Substitutions in a nanobody against a cupin type-2 domain-containing protein

The target is a cupin type-2 domain-containing protein from Pseudomonadota.

Target sequence: MTRHPSIKHWRELQEPEPGRYSGSEEPLSLGSALGRHYGFARLGIHHELLPPGRRTSWPHAEETEDEFVHVLEGTPDVWLDGVLHRLQPGDSVGFKAGDGLAHTFINNTDQPVRLLCVGDTDRADNHIHYALHPERNRFIGERHWDAVPERELGDHDGLPDQLRERNGPF

Starting nanobody, numbered sequentially along the chain: QVQLQESGGGLVQAGGSLRLSCAASGSISNINLMGWYRQAPGKQREFVAISIGSWIDYAGSVKGRFTISRDNAKNTVYLQMNSLEPEDTAVYYCNVDTVLSSYWGQGTQVTVSA

Predicted starting complex, target first:
Amino acid sequence: MTRHPSIKHWRELQEPEPGRYSGSEEPLSLGSALGRHYGFARLGIHHELLPPGRRTSWPHAEETEDEFVHVLEGTPDVWLDGVLHRLQPGDSVGFKAGDGLAHTFINNTDQPVRLLCVGDTDRADNHIHYALHPERNRFIGERHWDAVPERELGDHDGLPDQLRERNGPF
Amino acid sequence: QVQLQESGGGLVQAGGSLRLSCAASGSISNINLMGWYRQAPGKQREFVAISIGSWIDYAGSVKGRFTISRDNAKNTVYLQMNSLEPEDTAVYYCNVDTVLSSYWGQGTQVTVSA
């Protein structure tokens, strides 16, 4: 029996390829764009499957888009302004628009992590700052948030351990 | 660089079985994910099965009928497909991810006749 069309399991929407930035071969998480599937104009909702040794993004902060991330499974680290914080299932992290709190999620464990990500989607007035990637900031041009609040960054380089240990592409 | 060689597809009657194989070669010491996807004509590629170390997951439509397994000594992932149905007809793709890159096989056709 076919389920009601408003009901979807995240696996039905999982992208066949991991996310990645233009010009990079680094595989990120495997996303399921729930909000896009339902055609939401204001809410971005994603399920993210984050395999060992990956991160969800390059570290960044958003000017006008709130974001909320809830840990469904696994024990990722959240990178917050250069410092790692270990999370467990049931933990949530909020990123208020405009705070400039740079973030990413990193899986340095040997088990997958699953995250529910909710936030504003595709706001025309949004700008983004990549705290550790000036080349990405230049690439996105006018979408760069060049007036991001100054914040002190800790020493962590934003990389998963396995990626840091690599000598480059295969 | 990882190179993938798929085999085991073909024509089978409904209720039958096939075993797909995907052998990985090249710079394979960093494989952290192996999986199977499929694409029927006119449809998007869809998830079938994934193995991340000992963690295994299946699409609901194949759970209980398909089994993914790995032979790490041969760097090979398998998909045992039992109780095949005509709706399983598709090109099946092997996927292997390393920490740095994602690799895909060329695909192998599975056709299930009524």

All structures and changes in binding described here are computed predictions rather than measurements.

What happens when the starting nanobody takes two substitutions, Ser54 to Thr in CDR2 and Asp97 to Gln in CDR3?

Result: The modelled interaction gets much stronger, and this variant becomes the reference, the design that is built on and compared against. Asp97 formed a salt bridge with the target's Arg54. Gln97 hydrogen bonds to that arginine instead, and also bonds to the backbone of the target's Pro16 and rests against Pro18. The nanobody's Ser102 and Trp104 gain hydrogen bonds to the target's Glu17, while Thr54, like the serine, only grazes the target's Gln111. Glutamine's longer reach and its ability to both donate and accept hydrogen bonds are a likely explanation, though neither substitution is tested alone.

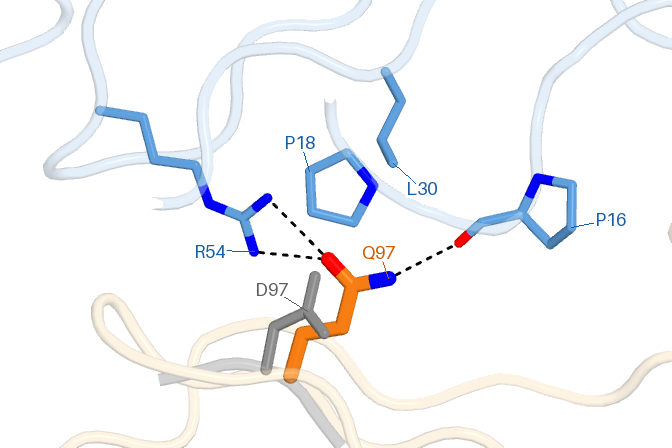
Asp97 to Gln, with the old side chain in gray, the new one in orange and the target's Pro16, Pro18, Leu30 and Arg54 in blue. Each close-up shows one of several predicted models, with close polar atoms joined by dashes; a bond that most other predictions lack is treated as absent in the text.

How does the nanobody fare with Asp57 to Tyr in CDR2 and Thr98 to Tyr in CDR3?

Result: It ranks far lower, and the reference is kept. The variant cannot be placed reliably on the target, so its contacts are unknown. In the reference, Asp57 forms a salt bridge with the target's Arg11, and Thr98 lightly touches the target's Pro27 and Arg54. Losing the charge pair, adding bulky rings, or both could be responsible.

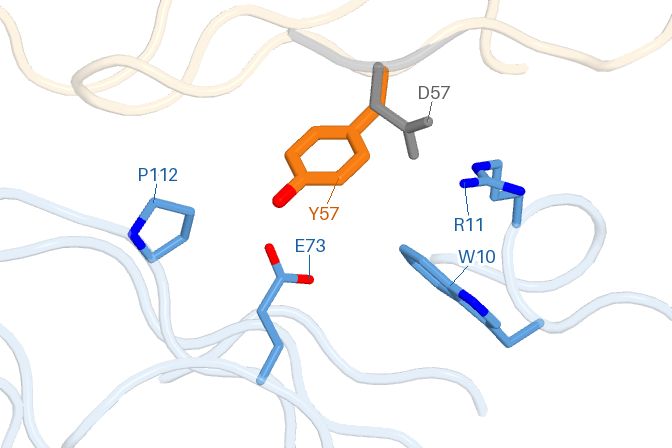
Asp57 to Tyr, overlaid on the reference pose, with the target's Trp10, Arg11, Glu73 and Pro112.

What is the effect of Gln97 to Tyr alone in CDR3?

Result: The variant is predicted to bind much more weakly and is set aside. No dependable binding pose emerges. Tyrosine can form hydrogen bonds, but its large, rigid ring probably cannot link the target's Pro16 backbone and Arg54 as the flexible glutamine does.

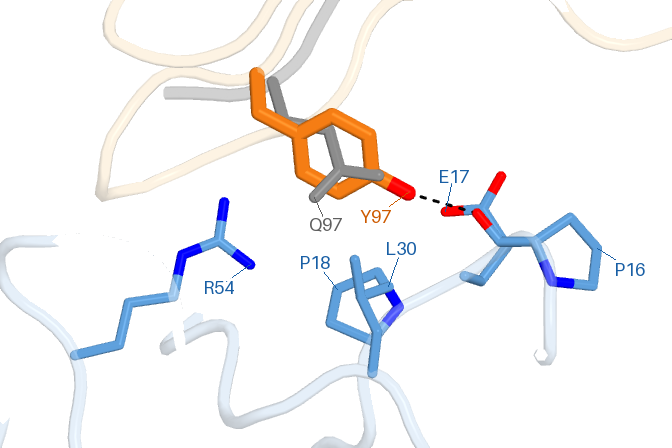
Gln97 to Tyr, with the target's Pro16, Glu17, Pro18, Leu30 and Arg54.

What follows from pairing Trp55 to Arg in CDR2 with Val99 to Phe in CDR3?

Result: The modelled interaction gets much weaker, so neither substitution is kept. The variant's position on the target is uncertain. In the reference, Trp55 hydrogen bonds to the target's Glu73 and lies against Pro112, while Val99 sits against the target's Gly53. Arginine could in principle pair with Glu73, but it lacks tryptophan's broad ring, and phenylalanine may be too large beside Gly53. Their effects cannot be separated.

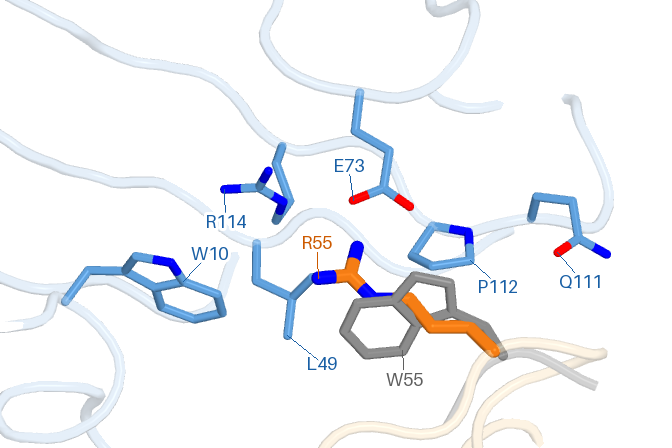
Trp55 to Arg, overlaid on the reference pose, with the target's Leu49, Glu73, Pro112 and Arg114.

How do Ile52 to Leu and Thr54 to Tyr, both in CDR2, affect the design?

Result: This variant ranks far below the reference and is dropped. Ile52 nestles against the target's Leu49, Pro52 and Pro112, whereas Leu52 meets Pro51 instead. Tyr54 finds no lasting contact, and the nanobody's Val99 loses touch with the target's Gly53. Leucine and isoleucine are the same size but branch differently, which suggests that shape matters on this nonpolar patch, although the tyrosine may share the blame.

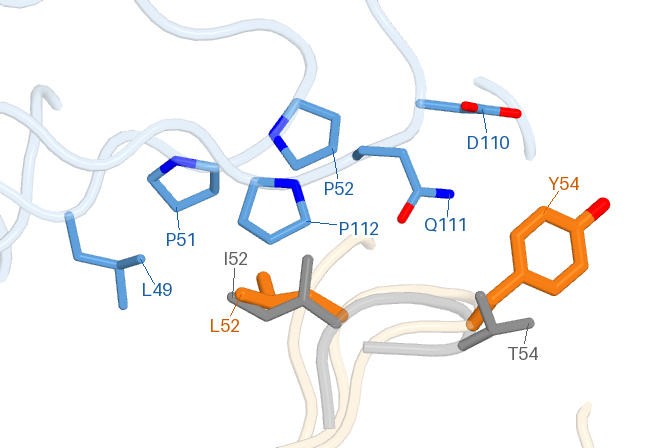
Ile52 to Leu and Thr54 to Tyr, with the target's Leu49, Pro51, Pro52, Gln111 and Pro112.

What does Asp57 to Gly in CDR2 do by itself?

Result: Predicted binding is much weaker, and Asp57 stays. The variant has no well-defined placement on the target. Glycine removes the side chain that lies against the target's Arg11 and pairs with its charge, and it also makes the backbone more flexible. Because nothing else is substituted, this is direct evidence that position 57 matters to the prediction.

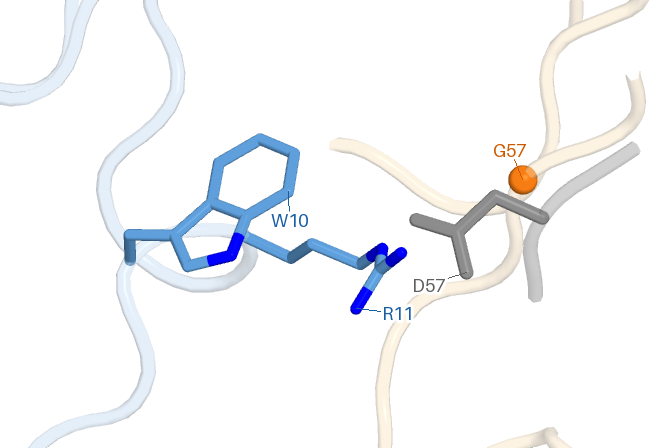
Asp57 to Gly, with the target's Trp10 and Arg11.

What comes of combining Trp55 to Asn with Asp57 to Glu in CDR2?

Result: The pair ranks far lower and is not carried forward. Again the binding pose is unresolved. Asparagine is much smaller than tryptophan and may fail to reach the target's Glu73 or cover Pro112. Glutamate keeps the negative charge suited to the target's Arg11 but holds it farther out. Keeping that charge is not enough in this variant, though glutamate alone remains untested.

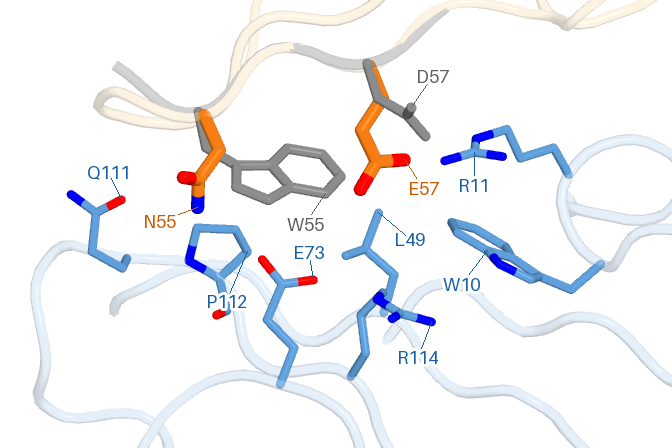
Trp55 to Asn and Asp57 to Glu, overlaid on the reference pose, with the target's Arg11, Leu49, Glu73 and Pro112.

How does CDR3 respond to Gln97 to Met together with Thr98 to Ile?

Result: The nanobody is predicted to bind far more weakly, leaving the reference unchanged. No trustworthy pose is found. Methionine is about as long as glutamine but lacks the amide that bonds to the target's Pro16 backbone and Arg54. That loss is a plausible cause, although replacing the threonine's hydroxyl near the target's Arg54 may also contribute.

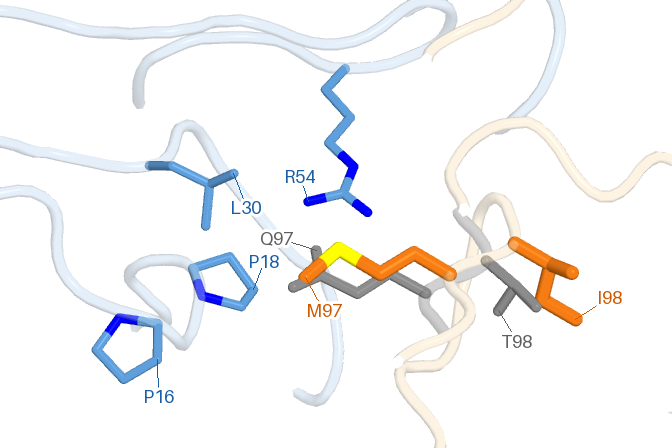
Gln97 to Met and Thr98 to Ile, with the target's Pro16, Pro18, Leu30 and Arg54.

What happens with Gln97 to Leu and Leu100 to Val, also in CDR3?

Result: The modelled interaction weakens greatly, and the variant is discarded. Leu97 leans against the target's Pro18 and Arg54 but makes none of glutamine's hydrogen bonds. Val100 contacts the target's Arg166, where Leu100 only skimmed Glu25, Pro27, Leu163 and Arg166. The nanobody's Val99 also loses its contact with the target's Gly53. The likeliest reading is that nonpolar contact at position 97 cannot replace the hydrogen bonds.

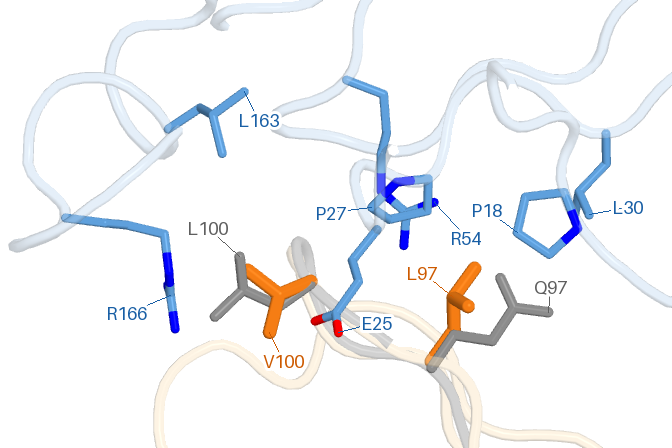
Gln97 to Leu and Leu100 to Val, with the target's Pro18, Pro27, Arg54, Leu163 and Arg166.

Where does a variant with Asp57 to Thr in CDR2 and Ser102 to Asp in CDR3 rank?

Result: It ranks far lower, so the reference stands. Its placement is too uncertain for contacts to be read. Threonine cannot form the salt bridge with the target's Arg11. Ser102 hydrogen bonds to the target's Glu17, and an aspartate there would bring like charges together. Either change could account for the drop.

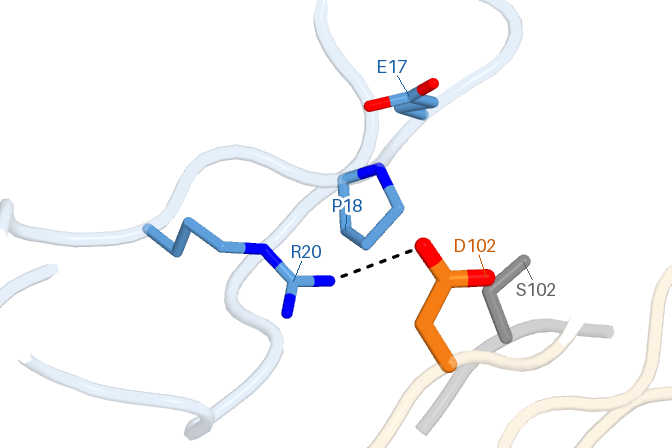
Ser102 to Asp, with the target's Glu17, Pro18 and Arg20.

What is the outcome of Leu100 to Val combined with Ser101 to Trp in CDR3?

Result: Predicted binding is about the same, and the reference is retained. Val100, like the leucine, makes only glancing contacts, now with the target's Arg20, Glu25 and Pro27. Ser101 brushed the target's Arg20 and Pro27, while Trp101 rests on Glu25. The nanobody's Val99 again loses the target's Gly53, this time with no clear net cost. These positions appear tolerant, which points to Leu97 as the likelier problem in the earlier Val100 variant.

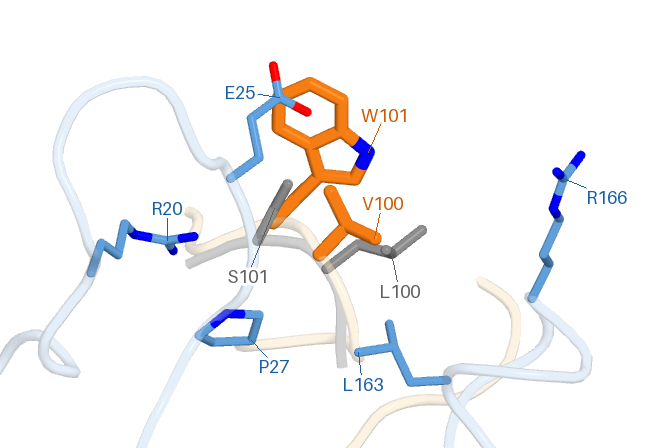
Leu100 to Val and Ser101 to Trp, with the target's Arg20, Glu25, Pro27, Leu163 and Arg166.

What does the single substitution Asn32 to Ile in CDR1 do?

Result: The variant is predicted to bind more tightly and becomes the new reference. Asn32 hydrogen bonded to the target's Pro52 backbone and to Arg54, whereas Ile32 only lightly touches Pro51, Pro52 and Arg54. The gains appear elsewhere: the backbone of the nanobody's Thr98 and Val99 now hydrogen bonds to the target's Arg54, and Trp55 adds close contact with the target's Glu73. Removing the asparagine may free the arginine to engage CDR3. A substitution can thus help even while giving up its own hydrogen bonds.

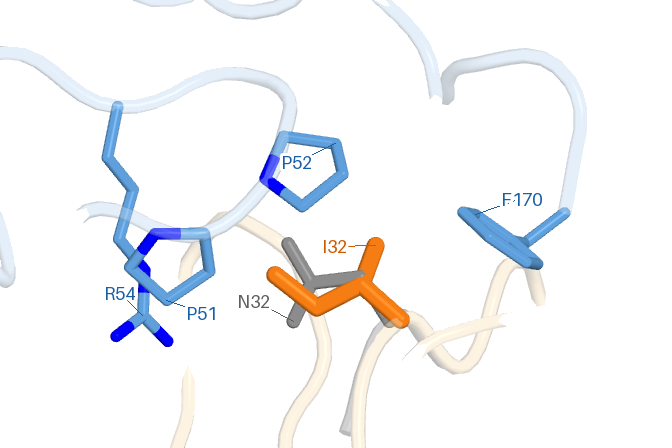
Asn32 to Ile, with the target's Pro51, Pro52, Arg54 and Phe170.

How do Ser29 to Val in CDR1 and Leu100 to Phe in CDR3 compare with this reference?

Result: The ranking is essentially unchanged, and neither substitution is adopted. Neither serine nor valine at position 29 holds a contact with the target. Leu100 in this reference lies against the target's Leu163, and Phe100 extends that contact to Arg166 and Phe170. The added contact brings no clear predicted benefit, for reasons the contacts do not reveal.

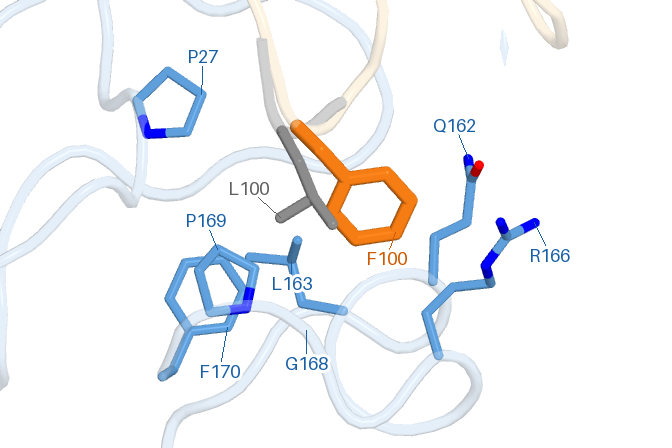
Leu100 to Phe, with the target's Pro27, Leu163, Arg166 and Phe170.

What changes with Ile32 to Tyr in CDR1?

Result: The modelled interaction becomes far weaker, and Ile32 is kept. Tyr32 presses against the target's Pro51 and Pro52 and hydrogen bonds to the Pro52 backbone, and the nanobody's Ile52 gains contact with Pro51. However, the backbone hydrogen bonds from Thr98 and Val99 to the target's Arg54 disappear, as does Val99's contact with Gly53. The large ring probably disturbs the fit of CDR3. Both Asn32 and Tyr32 bond to the target's Pro52, yet both rank below the isoleucine that accompanies those CDR3 bonds.

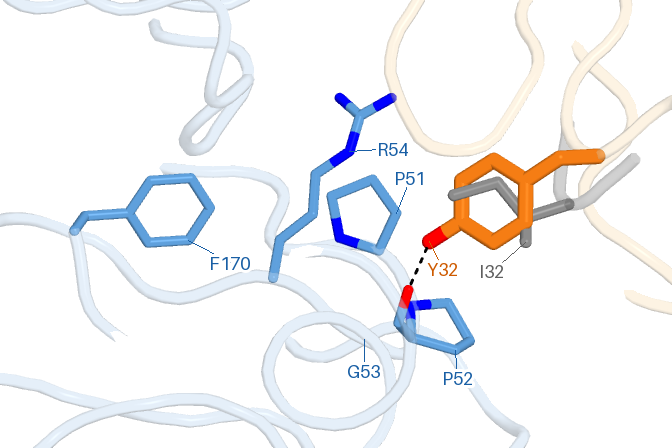
Ile32 to Tyr, with the target's Pro51, Pro52, Gly53, Arg54 and Phe170.

What is the effect of Gln97 to Ser in CDR3?

Result: The variant ranks much lower and is not taken forward. Gln97 hydrogen bonds to the target's Pro16 backbone and Arg54, but Ser97 merely grazes Arg54. The bond from the nanobody's Ser102 to the target's Glu17 is lost too. Serine is polar but apparently too short to bridge the two target loops.

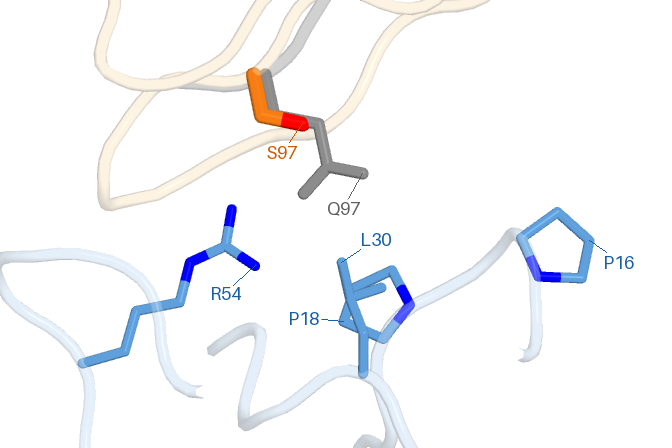
Gln97 to Ser, with the target's Pro16, Pro18, Leu30 and Arg54.

The best design overall carries Asn32 to Ile, Ser54 to Thr and Asp97 to Gln. It ranks far higher than the starting nanobody, and its interface is predicted with confidence.

Final nanobody sequence: QVQLQESGGGLVQAGGSLRLSCAASGSISNIILMGWYRQAPGKQREFVAISIGTWIDYAGSVKGRFTISRDNAKNTVYLQMNSLEPEDTAVYYCNVQTVLSSYWGQGTQVTVSA

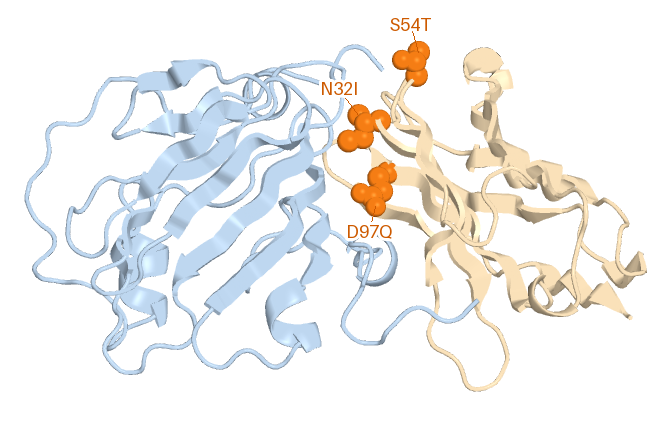
The whole final complex, with the target in pale blue, the nanobody in pale orange and the side chains that differ from the start as orange spheres.

For this target, the predictions favor a nanobody that hydrogen bonds to Arg54 and the Pro16 to Pro18 loop together. Nanobody position 97 does best with glutamine, a long, neutral side chain that reaches both. Designs with shorter, nonpolar or aromatic residues there rank far lower. Position 32 does best with isoleucine, which is nonpolar and appears to leave the target's Arg54 available to the backbone of Thr98 and Val99. The nanobody's Ser102 and Trp104 bond to the target's Glu17, while framework residues Tyr37 and Phe47 rest against the target's Pro16 and Arg11, respectively.

In CDR2, the predictions favor keeping the acidic Asp57 opposite the target's Arg11, the aromatic hydrogen bond donor Trp55 against Glu73 and Pro112, and the branched Ile52 on the patch formed by Leu49, Pro52 and Pro112. Only Asp57 is tested alone, so the case for the other two is less certain. Nanobody positions 29, 100 and 101 seem to tolerate the changes tried without gaining from them. The predictions argue against tyrosine at position 32, loss of the amide at 97, loss of the aspartate at 57 and, more tentatively, bulky rings at 98 or 99 and a negative charge facing the target's Glu17.